# Fitting a helical minibinder to a Phaeobacter chemotaxis protein

A protein surface that mixes hydrocarbon with charge poses a chemical problem: its partner must shield the nonpolar groups from water without stranding the charged ones. This site on a chemotaxis protein from Phaeobacter was such a surface, largely helical, with aliphatic and aromatic side chains lying among acidic and basic ones.

The target sequence, possibly a single domain of the protein: MNMQSAPPPKGHTISDLCDVSRAEMKRLQEQVQVLEDTVLTIFERGTPPTREERQSLQDFDLVVQTLAAMVKFYDELRKLAADTGGINLEDSSAVVTLHKLRDRLRDPASAAQE

The starting design, an 81-residue minibinder: SEEERQRERRELLKRHLEKFLPWLERNAEGNENGRRAIALTREALDMMAAGASSVDVLSVFAKAIRAAADWVDDAKREAAQ

Predicted structure:
Amino acid sequence: MNMQSAPPPKGHTISDLCDVSRAEMKRLQEQVQVLEDTVLTIFERGTPPTREERQSLQDFDLVVQTLAAMVKFYDELRKLAADTGGINLEDSSAVVTLHKLRDRLRDPASAAQE
Amino acid sequence: SEEERQRERRELLKRHLEKFLPWLERNAEGNENGRRAIALTREALDMMAAGASSVDVLSVFAKAIRAAADWVDDAKREAAQ
Repeated sequence: MNMQSAPPPKGHTISDLCDVSRAEMKRLQEQVQVLEDTVLTIFERGTPPTREERQSLQDFDLVVQTLAAMVKFYDELRKLAADTGGINLEDSSAVVTLHKLRDRLRDPASAAQE
Repeated sequence: SEEERQRERRELLKRHLEKFLPWLERNAEGNENGRRAIALTREALDMMAAGASSVDVLSVFAKAIRAAADWVDDAKREAAQ
């Protein structure tokens, strides 16, 4: 191989962790706000939820799943930090089964732009 | 302030739950999805009284509303038979 990548997978920085964490908390905050607005709209209108409103209510299962996944992510992060003295977002997020969430947790550069 | 807005929205949510439950009890007890909506609505109110987080309460209430919508769909299907 003519090309060598820089091999030591340096861990991530605390800034990287804060970037992905902040982005996920902001997404969750927005999703909770949407759910709350949807519930209040349904009751103020006094009719059954529309198909779109039913979908929004169902999407809240994802919020709860995301919170549970973030707990697993931080627990794994704590274990790996204790073992290695560092932060590794790829290893810490390996326990996260929600594919889109895992991809976001592994991409602090994109999270920093949000 | 944002704290005041959050308190007001939680109080509105509580009032809606408190109106929703007796309406469900009057209308939905004969249907399995209606009974599920009743149980979930009671659970959400109990959770609010116990100080559960807004996220946890909203999760249960979203399930209650979806169960109630399923009950309404069942009723429409039965009326069409």

The binder faced the target with its first and third helices. Each variant carried a mutation in the binder and was compared with the working design, the best one up to that point. All structures and binding effects described here came from computation rather than measurement.

## 1. R66L

In the starting design, R66 on helix 3 lay against target residues L57 and Q58. Replacing it with leucine brought a predicted gain, and the variant became the working design. L66 kept both neighbors and also reached the target's R54, although binder residues L58 and A62 lost touch with target L35. Leucine probably offered nonpolar packing without placing another positive charge near R54.

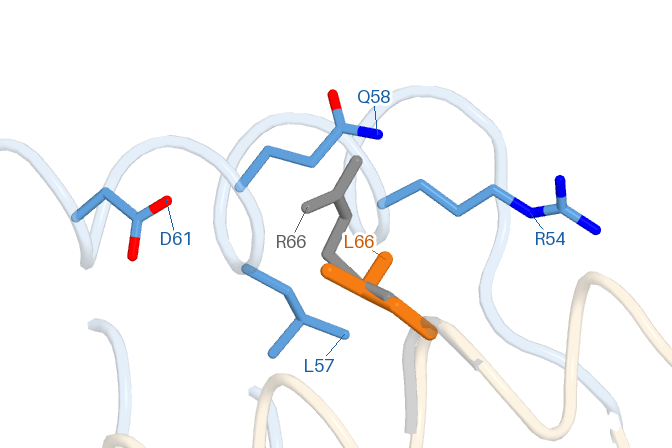
R66L, with the old side chain in gray, the new one in orange, and target residues R54, L57, Q58 and D61 in blue. The close-ups each come from a single predicted structure, whose polar contacts are dashed; the discussion ignores those that don't recur across predictions.

## 2. L58F

L58, on helix 3, rested against the target's E36 before it was changed to phenylalanine. The result was a predicted loss, so leucine stayed. The variant could not be placed reliably on the target, leaving its contacts unknown. A rigid ring may have fitted poorly in a space that accommodated the smaller, branched leucine.

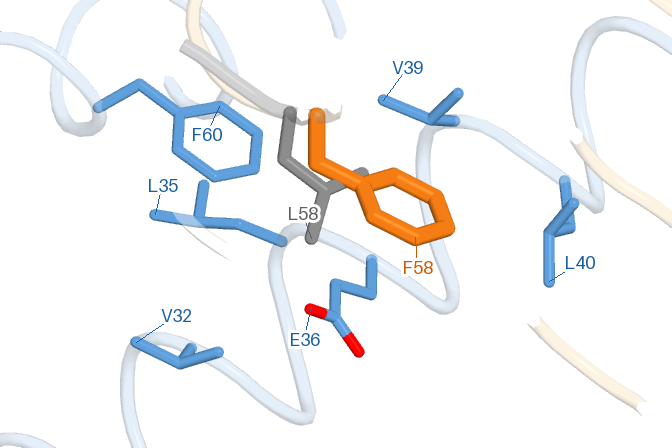
L58F among target residues V32, L35, E36, V39, L40 and F60.

## 3. H16W

On helix 1, tryptophan replaced H16, which touched the target's F43. The mutation was predicted to be severely damaging and was dropped. No dependable binding arrangement emerged. Although aromatic rings often pair well, the indole may have been too large here, or may have lacked some polar feature that histidine supplied.

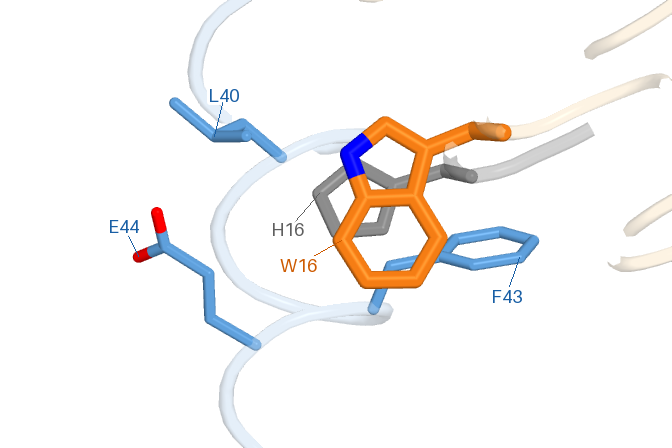
H16W beside target residues L40, F43 and E44.

## 4. L66S

The leucine now at position 66, in contact with target R54, L57 and Q58, was shortened to serine. A large predicted loss followed, and L66 was retained. The modelled complex was too uncertain to interpret, but a small hydroxyl-bearing side chain would probably have left bare much of the surface that leucine had covered. Serine also favors helices less than leucine does.

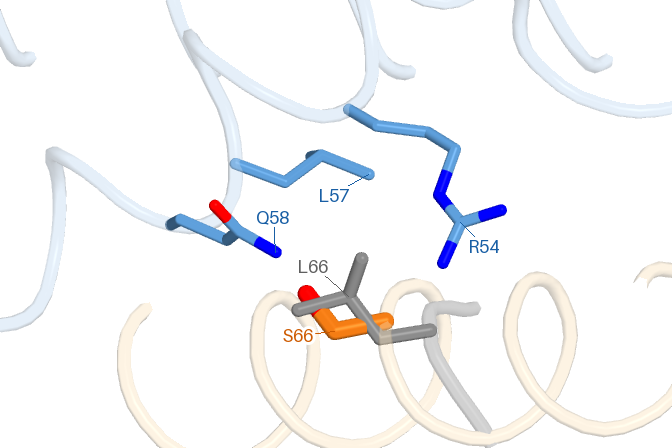
L66S with target residues R54, L57 and Q58.

## 5. I65P

I65 projected from helix 3 into a nonpolar cluster formed by the target's V39, F43, P49 and L57. Proline in its place was predicted to be highly damaging, and the working design stood. The variant had no well-defined position on the target. Proline lacks the backbone amide hydrogen that a helix uses for hydrogen bonding, so it may have distorted helix 3 as well as removing isoleucine's packing.

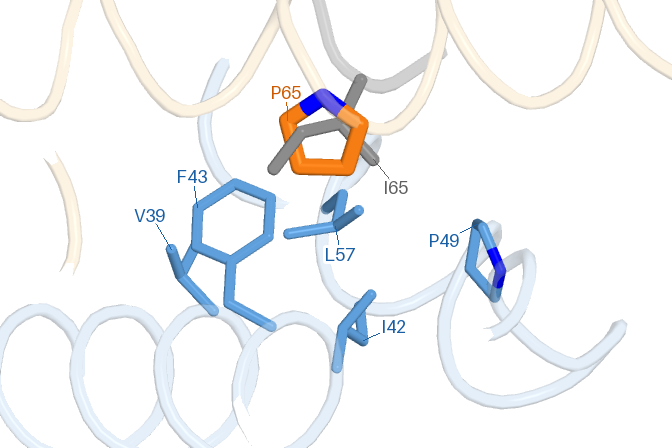
I65P and target residues V39, I42, F43, P49 and L57.

## 6. S59F

S59 on helix 3, which lay against the target's F60, was enlarged to phenylalanine. This gave a predicted loss, and serine was kept. With the complex unresolved, there was no evidence that the two rings paired. The helix may have passed too close to F60 to admit a bulky group.

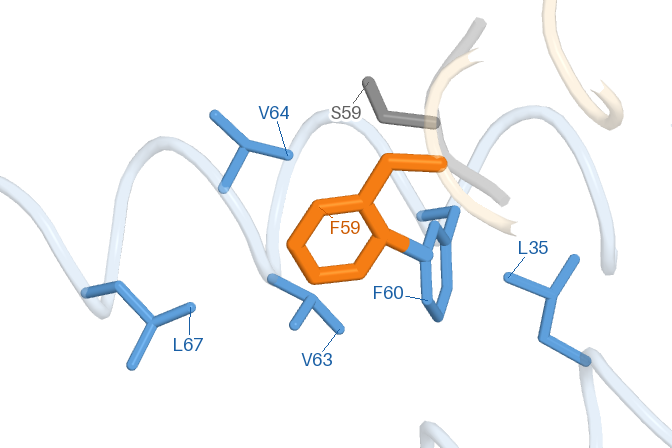
S59F near target residues L35, F60, V63, V64 and L67.

## 7. R9Y

R9 on helix 1 leaned on the target's E36 and formed salt bridges with both E36 and D37. Tyrosine here was predicted to be advantageous and joined L66 in the working design. Y9 gave up the salt bridges, but hydrogen-bonded to the backbone of E36 and lay against E36 and L40 of the target. Farther away, binder V72 met target P48. The ring's packing and the hydrogen bond plausibly outweighed the ion pairs, which often contribute little when exposed to water.

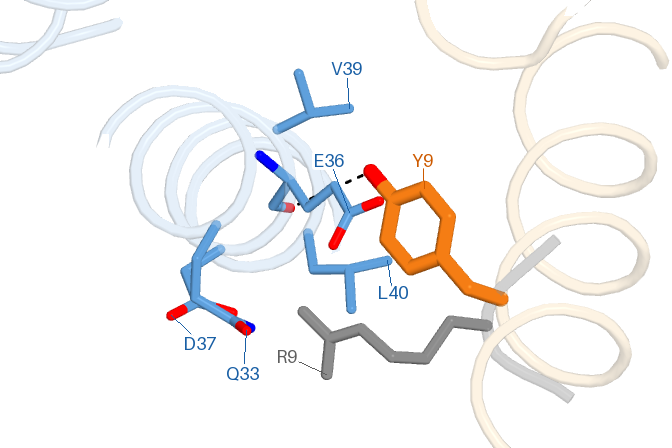
R9Y alongside target residues Q33, E36, D37, V39 and L40.

## 8. S54K

S54, on helix 3, had no persistent contact with the target. Its mutation to lysine produced a large predicted loss and was not carried forward. K54 did touch the target's E36 and form a salt bridge with it, and binder L58 regained target L35 and F60. However, binder Y9 lost its hydrogen bond to E36 and its contact with target L40. In this setting, the new ion pair may have come at the expense of more useful interactions.

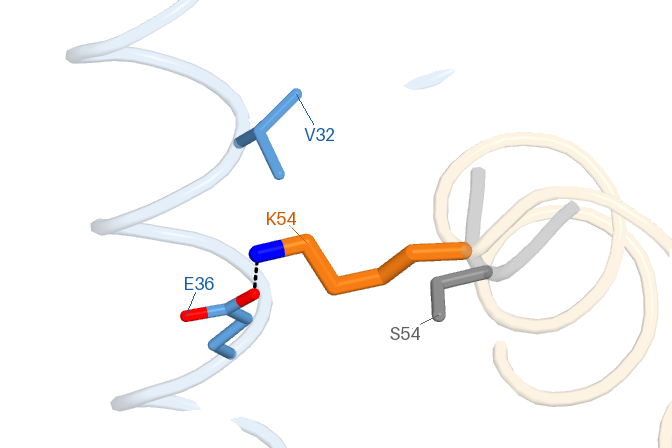
S54K with target residues V32 and E36.

## 9. A62E

Glutamate was substituted for A62, whose methyl group on helix 3 touched the target's L57. The change was predicted to be strongly damaging, so alanine remained. No trustworthy complex was obtained. A longer, charged side chain facing a leucine would probably have suffered both crowding and the cost of stripping water from its carboxylate.

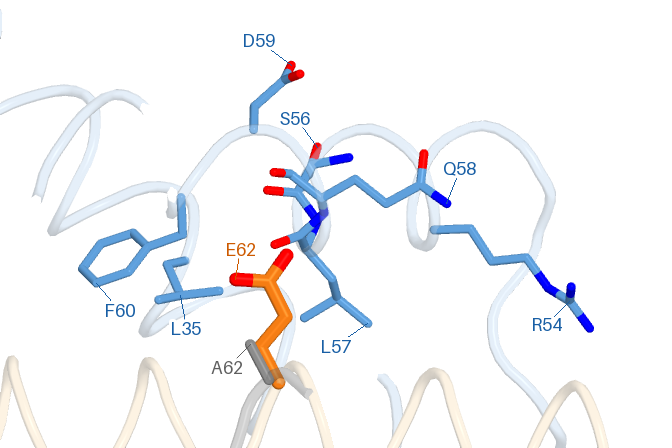
A62E, superimposed on the earlier design's complex, with target residues including L35, R54, L57, Q58 and F60.

## 10. Y9W

Y9, which hydrogen-bonded to the target's E36 backbone and contacted E36 and L40, was exchanged for tryptophan. The predicted loss was large, and tyrosine held its place. The variant's mode of binding was uncertain. Tryptophan's broader ring system may have been hard to seat against the target helix, so the two aromatics were not interchangeable.

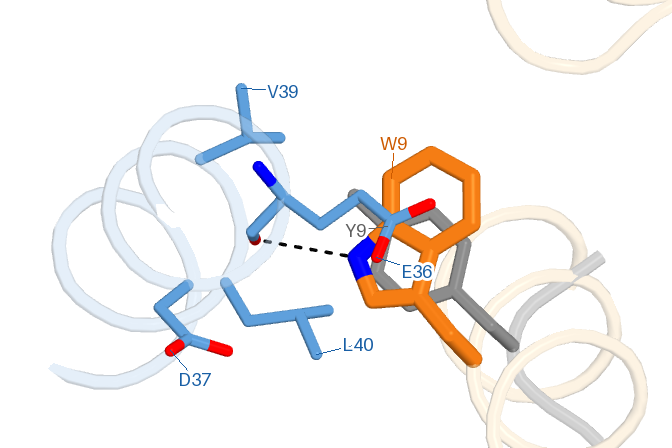
Y9W next to target residues E36, D37, V39 and L40.

## 11. H16L

H16, the helix 1 neighbor of target F43, was changed to leucine. This led to a large predicted loss, leaving histidine in the working design. No reliable contacts were available to explain it. Since tryptophan and leucine both fared badly, histidine's compact, flat and polar ring may have mattered more than hydrophobicity.

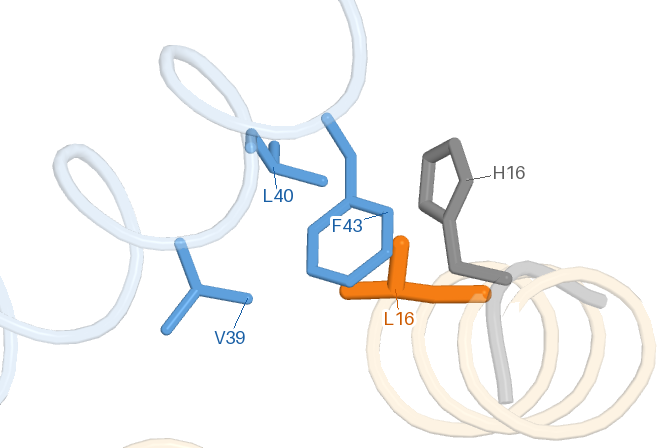
H16L, overlaid on the earlier design's complex, with target residues V39, L40 and F43.

## 12. F61V

F61 on helix 3 packed against the target's V39 and F43. Trimming it to valine yielded a predicted gain, and V61 entered the working design alongside Y9 and L66. Valine kept the same partners, while new contacts appeared between binder H16 and target E44, binder L17 and target F43, and binder L58 and target F60. The smaller side chain probably let both binder helices settle more closely onto the site.

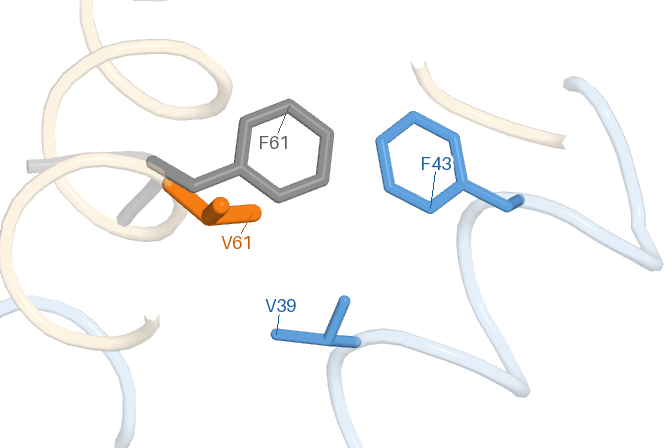
F61V facing target residues V39 and F43.

## 13. S54K

Lysine again replaced S54, which still lacked a lasting target contact, now in a binder carrying V61. This time the mutation was predicted to be tolerated, with no clear change, and serine stayed. K54 again touched and ion-paired with target E36. A salt bridge from binder R5 to E36 disappeared, as did the contact of binder L58 with target F60, but Y9 kept its interactions. One ion pair may simply have replaced another, and the contrast with variant 8 suggested that the effect depended on the surrounding interface.

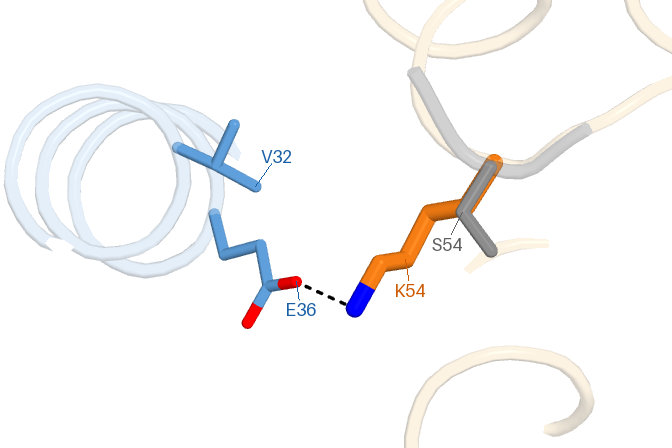
S54K in the V61 design, with target residues V32 and E36.

## 14. Y9R

Y9, still engaged with target L40 and E36, including the latter's backbone, was returned to arginine. There was no clear predicted gain or loss, and tyrosine was retained. R9 touched the target's E36 and restored the salt bridges to E36 and D37, and binder V55 picked up target V32. Meanwhile, binder R5 and L58 parted from target E36 and F60, respectively. Tyrosine's earlier advantage was no longer evident, perhaps because the V61 interface relied less on this position.

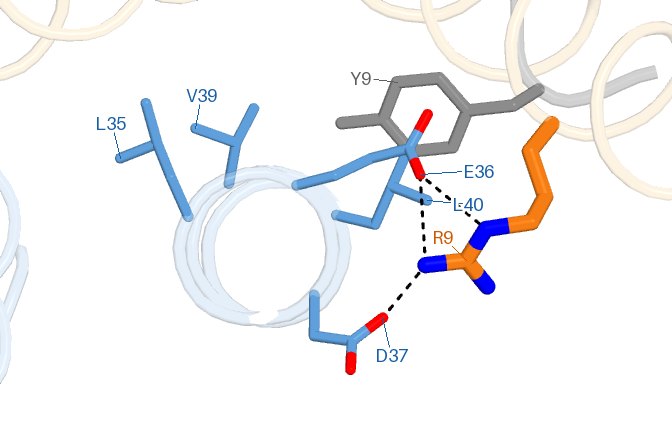
Y9R with target residues L35, E36, D37, V39 and L40.

## 15. I65E

I65, by now surrounded by the target's V39, I42, F43, P49 and L57, was mutated to glutamate. The substitution was predicted to be very damaging and was discarded. The binder adopted a different placement, in which E65 touched target L67 instead. Burying a charge in the original nonpolar cluster was probably too costly for that arrangement to survive.

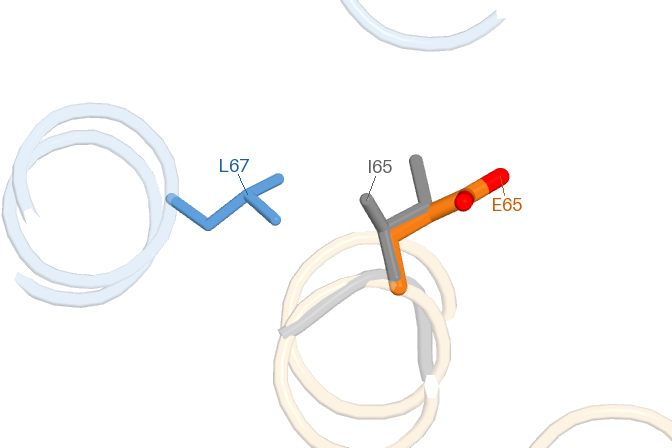
I65E and target residue L67, with the earlier binder superimposed on the variant.

## 16. V61L

V61, in contact with target V39 and F43, was lengthened to leucine. Predicted binding was essentially unchanged, and the working design kept valine. L61 met the same two residues. Taken with variant 12, this suggested that the position accepted either branched aliphatic side chain more readily than the bulkier phenylalanine.

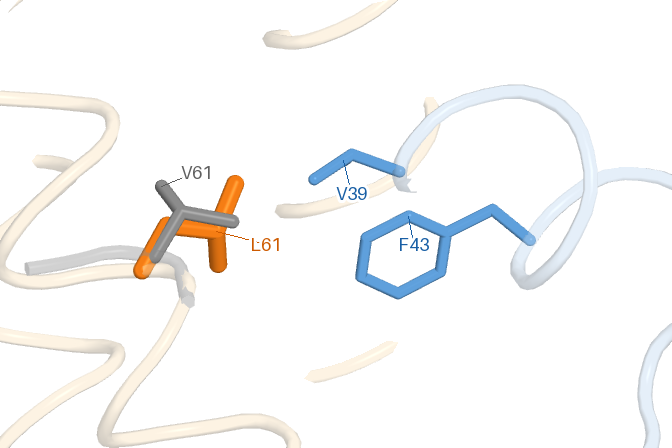
V61L beside target residues V39 and F43.

## 17. L66M

Methionine took the place of L66, which lay against target R54, L57 and Q58. The exchange was predicted to be tolerated but offered no advantage, so leucine remained. M66 preserved all of those contacts. Given the poorer results with arginine and serine, the position appeared to favor an uncharged side chain long enough to cover this patch.

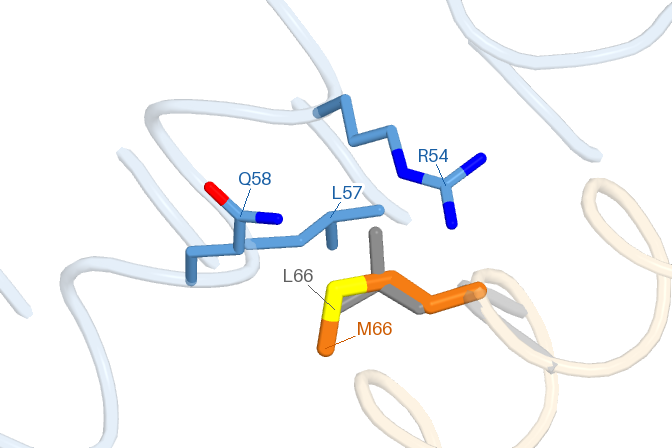
L66M among target residues R54, L57 and Q58.

## 18. Y9E

Glutamate replaced Y9, removing the ring that touched target E36 and L40 and the hydroxyl available to the E36 backbone. The mutation was predicted to be roughly neutral and was not adopted. E9 maintained contact with E36 and L40 and hydrogen-bonded to target Q33, but brought its negative charge close to the target's E36 and D37. Binder V55 gained target V32, while binder R5 lost its salt bridge to E36. The new interactions may have offset the repulsion.

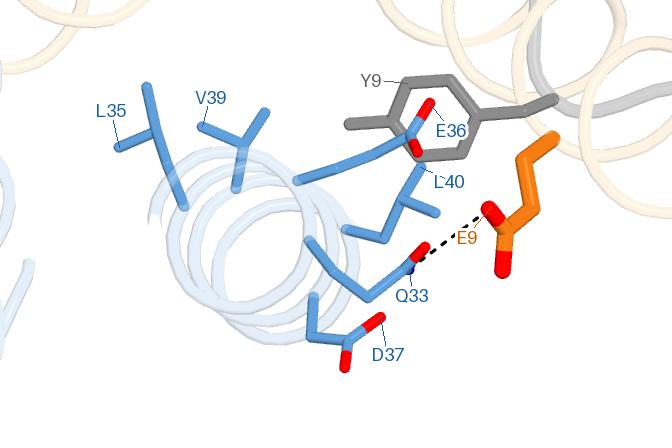
Y9E with target residues Q33, L35, E36, D37, V39 and L40.

## The final design and what the target favored

The best design was variant 12, R9Y+F61V+R66L, which showed a large predicted gain over the start and a confidently modelled interface.

Its sequence: SEEERQREYRELLKRHLEKFLPWLERNAEGNENGRRAIALTREALDMMAAGASSVDVLSVVAKAILAAADWVDDAKREAAQ

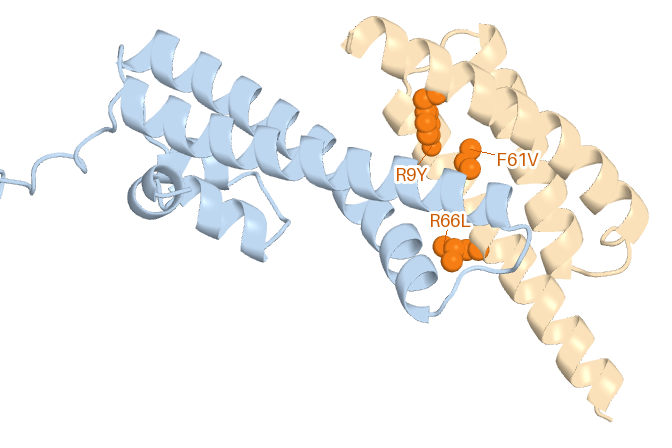
The whole final complex, with the target in pale blue, the binder in pale orange, and the side chains of R9Y+F61V+R66L as orange spheres.

The predictions favored a closely fitted nonpolar center. On helix 3, binder I65 occupied the cluster of target V39, I42, F43, P49 and L57, supported by valine or leucine at binder position 61 and leucine or methionine at 66. From helix 1, binder L13, H16, L17 and F20 gathered around target F43, with histidine preferred to both alternatives tried at 16. Along helix 3, leucine at 58 and the small S59 and A62 fared better than their replacements, though each was compared with only one.

Polar contacts bordered this center. Binder D70 and D73 paired with target R54, and binder R5 with target E36, but none of these was mutated, so their contributions remained untested. Binder position 9 favored tyrosine at first and accepted arginine or glutamate once V61 was present. An added salt bridge from position 54 was at best neutral.

The predictions argued against glutamate at binder positions 62 and 65, proline at 65, serine or arginine at 66, tryptophan at 9 and 16, leucine at 16, and phenylalanine at 58, 59 and 61. Overall, they favored intact helices bearing moderately sized side chains over the target's nonpolar surface, with charges kept to the rim.